Designing a nanobody against a DUF5615 protein

The target is a DUF5615 domain-containing protein from Bacteroidota. The site is a mostly helical surface with loops at its edges, and the binder is a nanobody (VHH). Every structure and outcome here is a prediction, with no affinity measurement behind it.

Target sequence: MKVLLDENIDIRFRNAFDNTGHEVFTVRYMGWNGIKNGQLLRLMQQEAFDVLIAVDKNLPYQQNADTLPVSVLILDVRKNVLTQLQLFVPLILERLANDLPKEMATLRIA

Starting nanobody: QVQLQESGGGLVQAGGSLRLSCAASGNIYSIISFGWYRQAPGKEREFVAAILYSRTAAYADSVKGRFTISRDNAKNTVYLQMNSLKPEDTAVYYCASGNGAYWGQGTQVTVSS

Predicted starting complex, target first:
Amino acid sequence: MKVLLDENIDIRFRNAFDNTGHEVFTVRYMGWNGIKNGQLLRLMQQEAFDVLIAVDKNLPYQQNADTLPVSVLILDVRKNVLTQLQLFVPLILERLANDLPKEMATLRIA
Amino acid sequence: QVQLQESGGGLVQAGGSLRLSCAASGNIYSIISFGWYRQAPGKEREFVAAILYSRTAAYADSVKGRFTISRDNAKNTVYLQMNSLKPEDTAVYYCASGNGAYWGQGTQVTVSS
């Protein structure tokens, strides 16, 4: 899948996905710093991204009758630091290996 | 429902190798990914490696090139081959399901200088 890591995510998190068959990009690499809300998701759709990975639960919600332009995975991380983000790698890979509906889903580690 | 049991830990000199095993049993058909994690005394748990049923694998930067995760789907067993071990690798190593719902009890790895 083509994956975008949101601006708030440590850019080193991308390295965990090396050789997994996914194309993983950061907001900084795309030159999209500071683009927020639905505009980011529409740019992602235009560039054929499949999924946004984010930690901000306040991202735009799915509109009433419409799906989101791309899938959104929210990591319910205890602290937004690399070591805590990395705990989610197995669960993220699991989700990327399956059908991923164009909606917001929150991922939690039990 | 699911039991995970690690084995293969021990004491090894720096530069040495160990192979950890994680045997999975119970109702495991709903589990498609496994992770290896480790925790050193006084530190937070950290990610080491992950593997899917397809054998797609991911690694933390600190272990890339030294550790290899693999799985035998017929035996429902996940392996972690650890080469070029360093004292910094000393920790209790845990196998867990990708969603964090099931954890093994851990196996101690101690790397002496």

Numbering runs sequentially along each chain and follows no antibody scheme. At the start, the nanobody's framework Y37 and F47 and CDR2 A50 and L52 cover a largely nonpolar strip of target Q86, L87, V89, P90 and L93. In CDR1, I32 and S33 meet target E94, while N99 in CDR3 pairs its backbone with that of target A110. Binder T56, D61 and K64 reach target T20, N15 and D18, and binder E44 hydrogen-bonds to target Q84. Each round modifies the working design, meaning the best so far, and is compared with it.

1. I32V/S33R/L52F/N99R scores far below the starting design. The model cannot place this variant reliably, so only the old contacts can be read. Binder S33 hydrogen-bonds to target E94 and the P90 backbone, and a long arginine may not fit so close to the helix. The residues meeting target L93 and A110 change too, so no one substitution can be blamed.

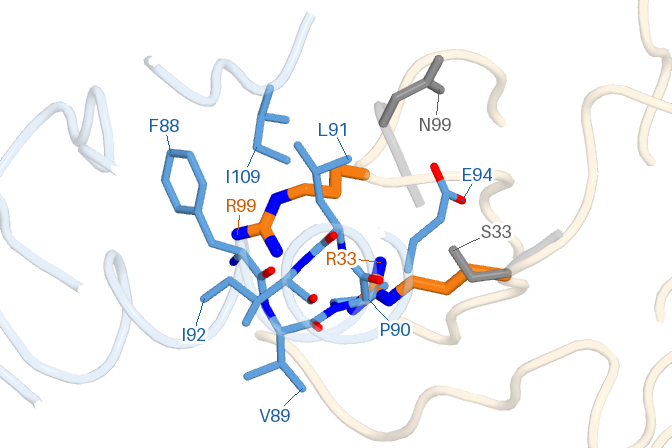
S33R and N99R laid onto the earlier pose near target P90, L91, E94 and I109, with old side chains gray, new ones orange and target residues blue. In every panel, a dashed line is a polar contact in that particular model; the text goes by what most predictions agree on, which may be fewer bonds.

2. L52K is predicted to weaken binding greatly. The binder's leucine rests against target L93, a hydrophobic pairing, and with lysine no dependable complex emerges. A likely reason is the cost of bringing a charged group against nonpolar surface, despite the acidic target E94 nearby.

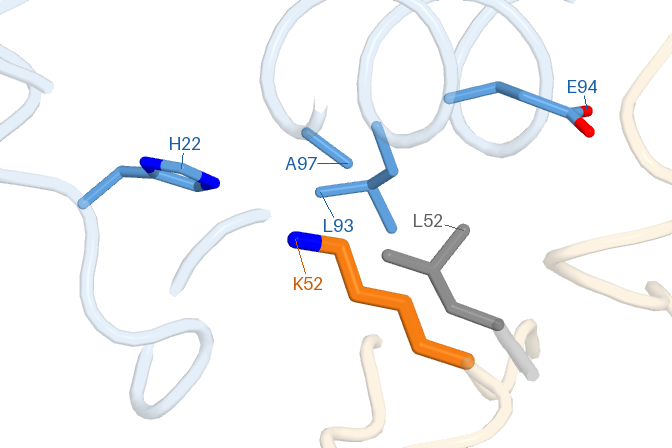
L52K with target H22, L93, E94 and A97.

3. I32N is superior by the score and becomes the working design. Both isoleucine and asparagine lie against target E94, so the contacts alone do not explain the gain. Plausibly, a small polar amide suits the surroundings of a carboxylate better than a branched hydrocarbon does.

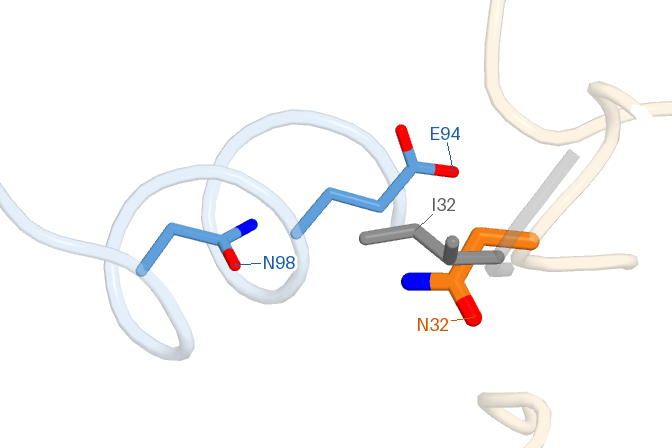
I32N beside target E94 and N98.

4. With A50S/T56V/A57P/G98W, predicted affinity is much lower. The variant's placement is uncertain. In the working design, A50 sits on target P90 and T56 on target T20, while A57 grazes target N19 and T20, and G98 grazes P90, L91 and E94. Tryptophan could crowd the helix and proline could strain CDR2, but these effects are not separated.

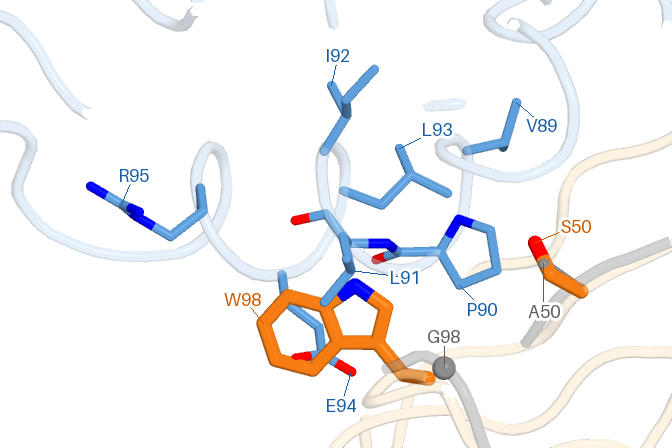
G98W and A50S overlaid on the earlier pose, along target V89 to R95.

5. S33D/Y59S/N99Q/G100S is far inferior by the score and yields no trustworthy pose. Binder S33 hydrogen-bonds to target E94, so aspartate there would put two negative charges together. Repulsion is only one candidate: the variant also replaces N99, the backbone partner of target A110, and the lightly engaged Y59 and G100.

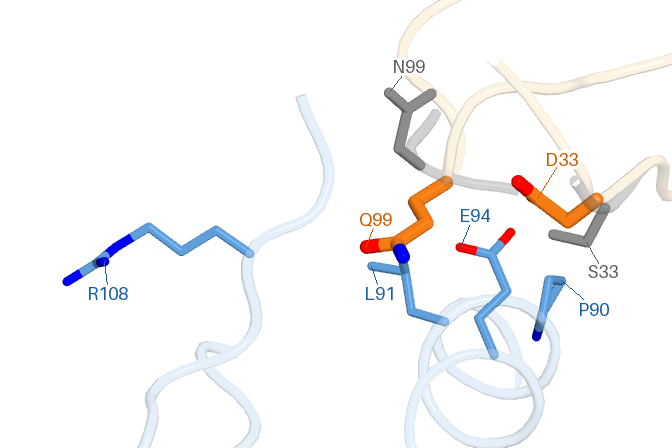
N99Q and S33D on the earlier pose, with target P90, L91, E94 and R108.

6. L52Y is predicted to impair binding severely. Leucine now contacts both target L93 and E94, whereas the tyrosine variant has no well-defined binding mode. Tyrosine is uncharged, which suggests that size and shape matter at this position as well as charge.

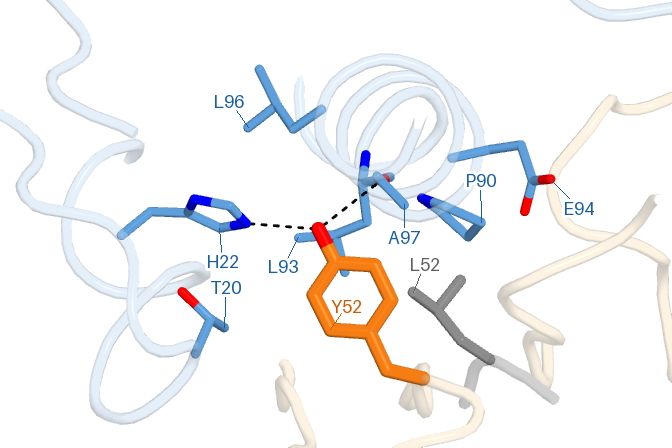
L52Y among target T20, H22, L93, E94 and A97.

7. L52T/Y59I/N99L/G100D scores far below the working design, and its contacts cannot be modelled reliably. Threonine may be too short to replace leucine against target L93 and E94. The other substitutions alter a light contact with target N15 and A16 and the CDR3 segment beside I109 and A110, so the cause remains open.

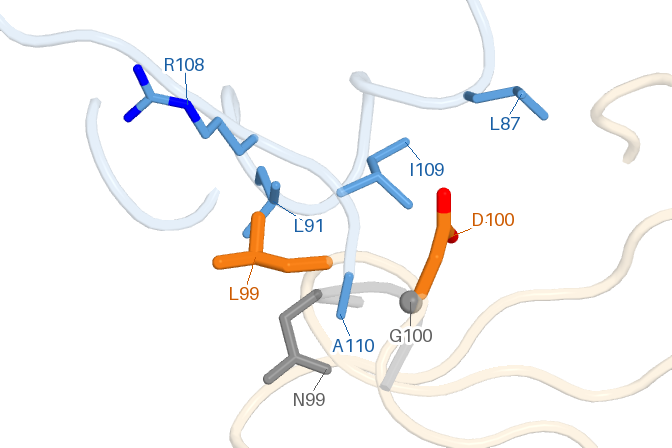
N99L and G100D placed on the earlier pose near target L91, R108, I109 and A110.

8. L52R gives a much lower predicted affinity. Arginine could in principle form a salt bridge with target E94, but no convincing complex appears. Lysine, tyrosine and arginine have now each fared badly alone, consistent with target L93 favoring a compact aliphatic partner.

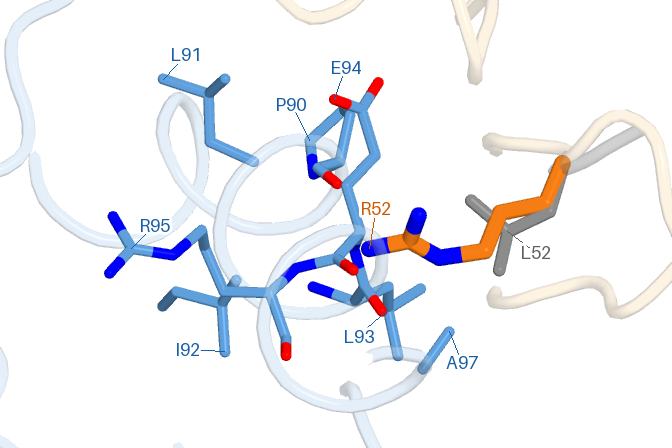
L52R superimposed on the earlier pose by target P90, L93, E94 and A97.

9. N99D is predicted to weaken binding sharply. The backbone hydrogen bond to target A110 disappears, and aspartate only brushes target L91 and R108. The two side chains are nearly the same size, so the new charge, perhaps disfavored near target E94, is the likelier cause. Even a backbone contact can depend on the side chain attached to it.

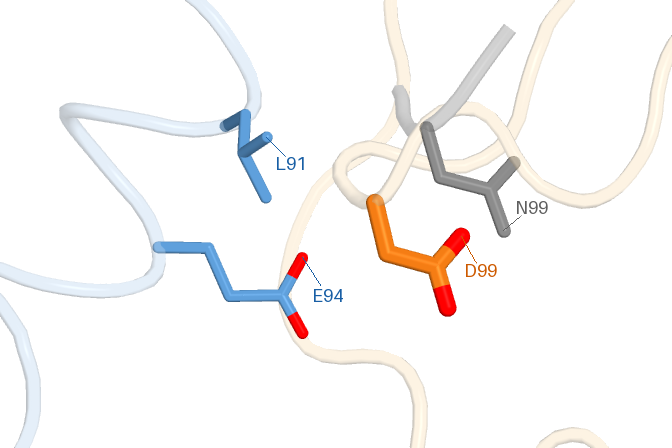
N99D with target L91 and E94.

10. Y29S/F34M/T56N/G100L scores below the working design. Binder N56 keeps the contact with target T20 and adds a hydrogen bond to its backbone, and L100 settles against target L91 and I109. Binder N32 gains a backbone bond to target E94 and contact with A97, and Y37 bonds to the target L87 backbone. However, binder N32, S33 and L52 all stop packing against E94. Positions 29 and 34 have no stable target contact before or after, though they might shape CDR1. New contacts do not guarantee a better design.

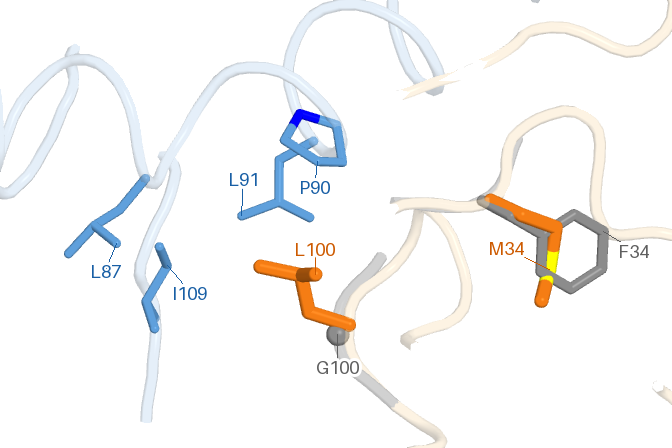
G100L and F34M, with the old binder laid onto the new pose, near target L87, P90, L91 and I109.

11. A50F/L52K/Y59L/N99G is greatly inferior by the score, with no credible docking. It includes L52K, which was damaging alone and may be enough here. Phenylalanine could also overfill the space between binder position 50 and target P90, and glycine could loosen CDR3 beside target A110.

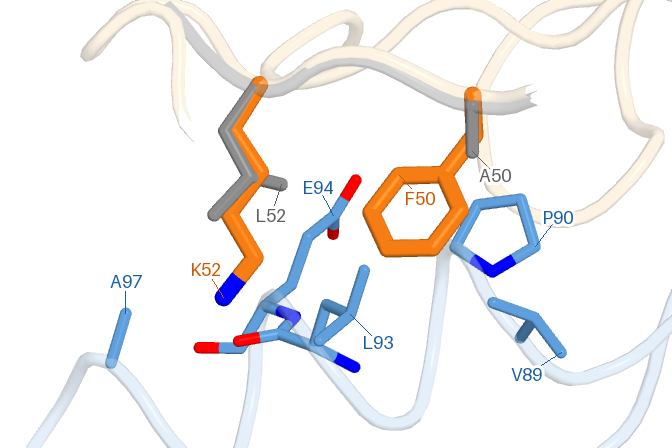
L52K and A50F mapped onto the earlier pose by target V89, P90, L93 and E94.

12. N99R is predicted to impair binding heavily. Asparagine supports the backbone bond to target A110, while the arginine variant cannot be positioned with confidence. Both charges have now fared poorly at position 99, so repulsion from target E94 cannot be the whole story. A modest, neutral side chain may simply fit best.

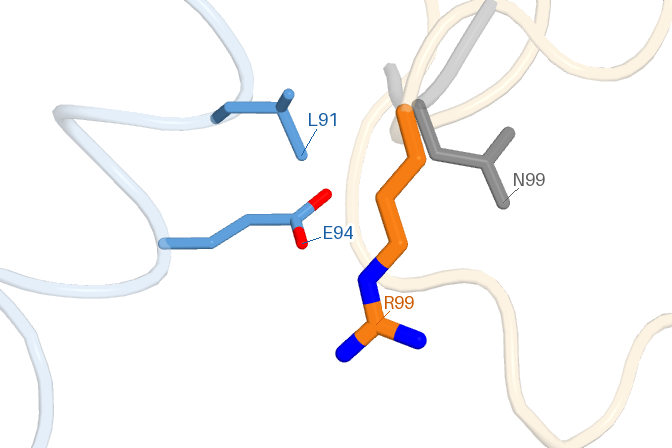
N99R on the earlier pose beside target L91 and E94.

13. S33V is predicted to strengthen binding and joins I32N in the working design. Valine gives up serine's side-chain hydrogen bond to target E94, keeps the backbone one, and nestles against P90, L93 and E94. Binder N32 trades its E94 packing for a backbone bond to that residue and contact with target A97, and Y37 regains its bond to the target L87 backbone. Binder L52 loses contact with E94, and D61 its bond to target N15. Better nonpolar coverage and backbone bonding appear to outweigh these losses.

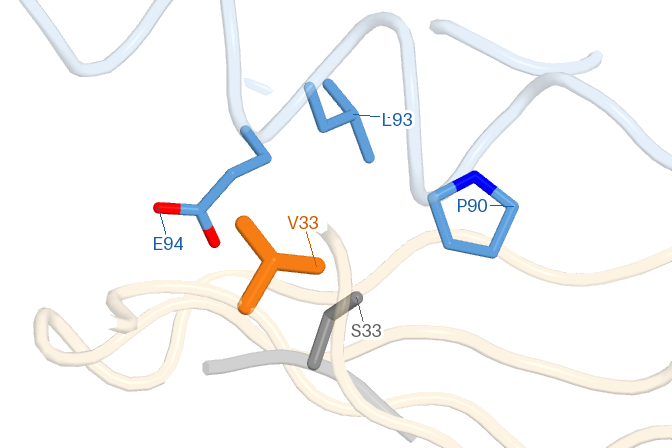
S33V with target P90, L93 and E94.

14. Predicted affinity is far lower for S30Y/N32Q/A50L/A58H, and its pose is unresolved. Every substitution adds bulk: at position 30 near target E94, at 32 against A97, at 50 against P90, and at 58 near A16, T20, V89 and L93. Crowding is a reasonable guess, though its location is unknown.

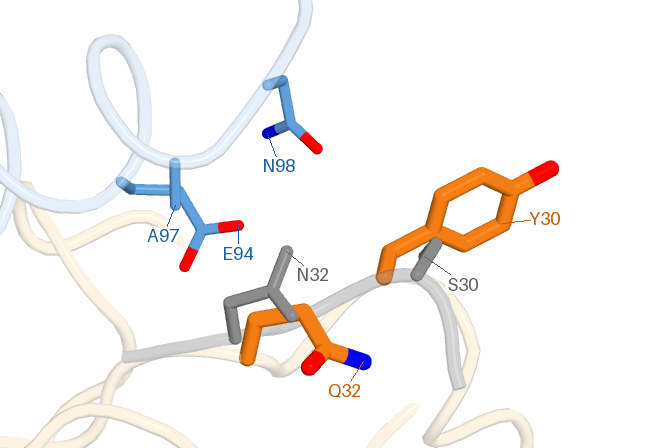
N32Q and S30Y overlaid on the earlier pose with target E94, A97 and N98.

15. A50G scores far below the working design. Removing one methyl group ends this position's contact with target P90. Binder N32 also loses target A97, and two framework contacts of the working design go: Y37 against target I109, and the R45 hydrogen bond to the A110 backbone. Binder D61 recovers its bond to target N15. The alanine seems to help seat the wider interface.

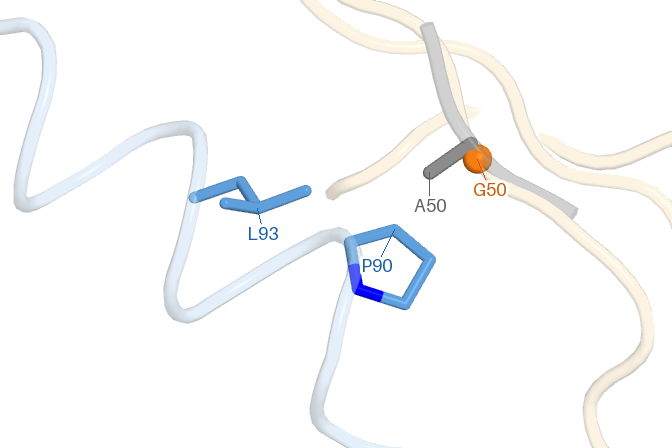
A50G next to target P90 and L93.

16. I31R is predicted to weaken binding by a large margin. Isoleucine only skims target E94, and arginine finds no lasting contact despite its opposite charge. The nanobody shifts, N32 and V33 both lose their backbone bonds to E94, and N32 leaves target A97. Binder I31 may therefore matter mainly for holding CDR1 in shape.

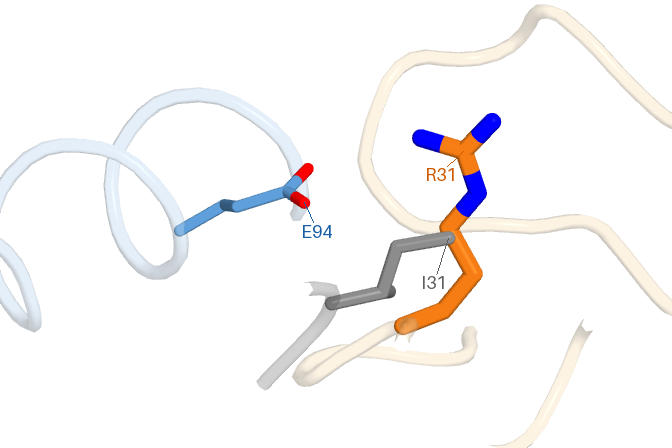
I31R and target E94.

17. V33A/T56L/A58S/N99T scores above the working design and replaces it. Binder A33 keeps the backbone bond and packing with target E94 but gives up P90 and L93. L56 lies on target T20 as threonine did, and S58 turns a glancing contact into a hydrogen bond with the target A16 backbone. T99 packs against E94, where N99 had come to touch L91 and E94 only faintly, while binder G98 loses a backbone bond to target L91. The new contacts may account for the gain, but no substitution is tested alone.

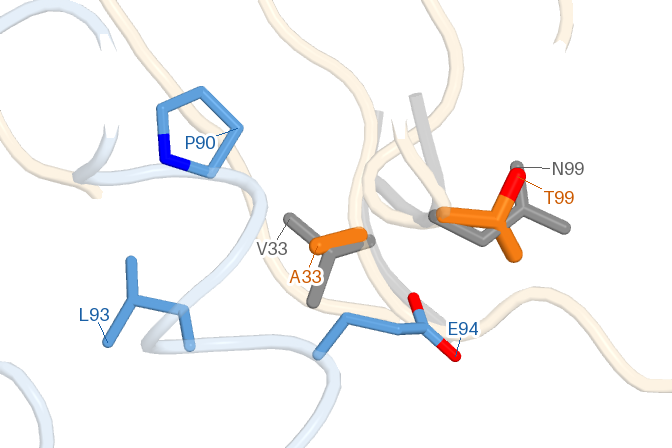
V33A and N99T with target P90, L93 and E94.

18. S30N/I31P/A33G/G98T is far inferior by the score, and no reliable complex is found. Proline restricts the backbone and glycine frees it, so either could disturb the CDR1 segment that bonds to target E94. Threonine also adds bulk where binder G98 lightly meets target P90, L91 and E94. Any of these could contribute.

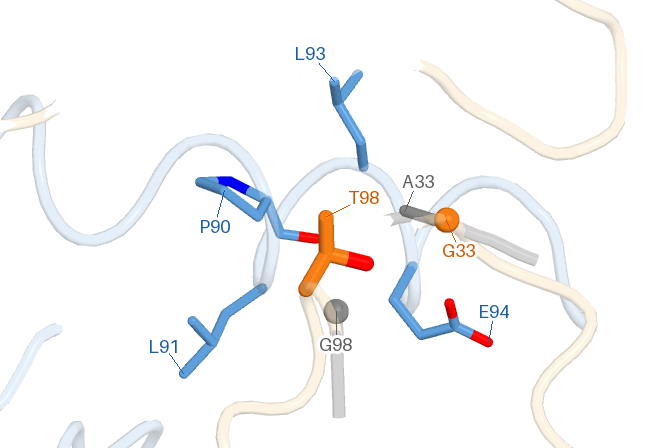
G98T and A33G laid onto the earlier pose near target P90, L91, L93 and E94.

The best design overall comes from round 17. It carries I32N/S33A/T56L/A58S/N99T, scores far above the start, and has a confidently predicted interface.

Final nanobody: QVQLQESGGGLVQAGGSLRLSCAASGNIYSINAFGWYRQAPGKEREFVAAILYSRLASYADSVKGRFTISRDNAKNTVYLQMNSLKPEDTAVYYCASGTGAYWGQGTQVTVSS

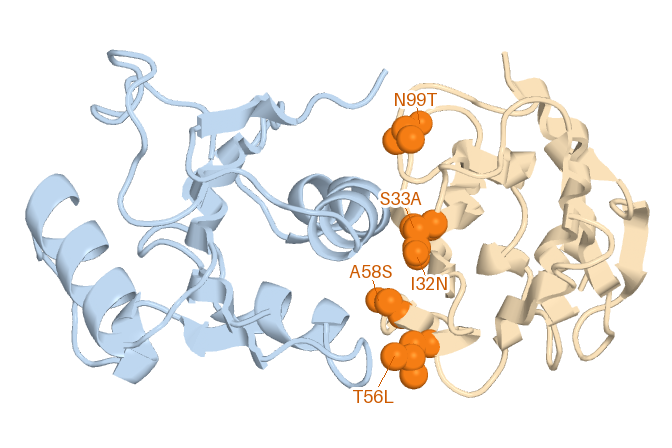
The final complex, with the target pale blue, the binder pale orange and side chains that differ from the start as orange spheres.

The predictions favor a binder that fits closely over the target's nonpolar helical strip. Aromatic Y37 and F47 cover target Q86, L87, V89 and P90, with alanine at position 50 against P90 and leucine at 52 against L93. Target E94 is held by backbone hydrogen bonds from binder positions 32 and 33, where asparagine and a small nonpolar residue, respectively, do well.

Around this core, binder E44 bonds to target Q84, R45 bonds to the A110 backbone, and Y37 and W103 rest on I109. Leucine at 56 against target T20, serine at 58 bonding to A16, and threonine at 99 against E94 are favored as a set with A33. The predictions argue against charged or bulky aromatic residues at 52, either charge at 99, glycine at 50 and arginine at 31. In particular, the negative charge of target E94 is a poor guide: every variant adding lysine or arginine near it is predicted to bind much more weakly.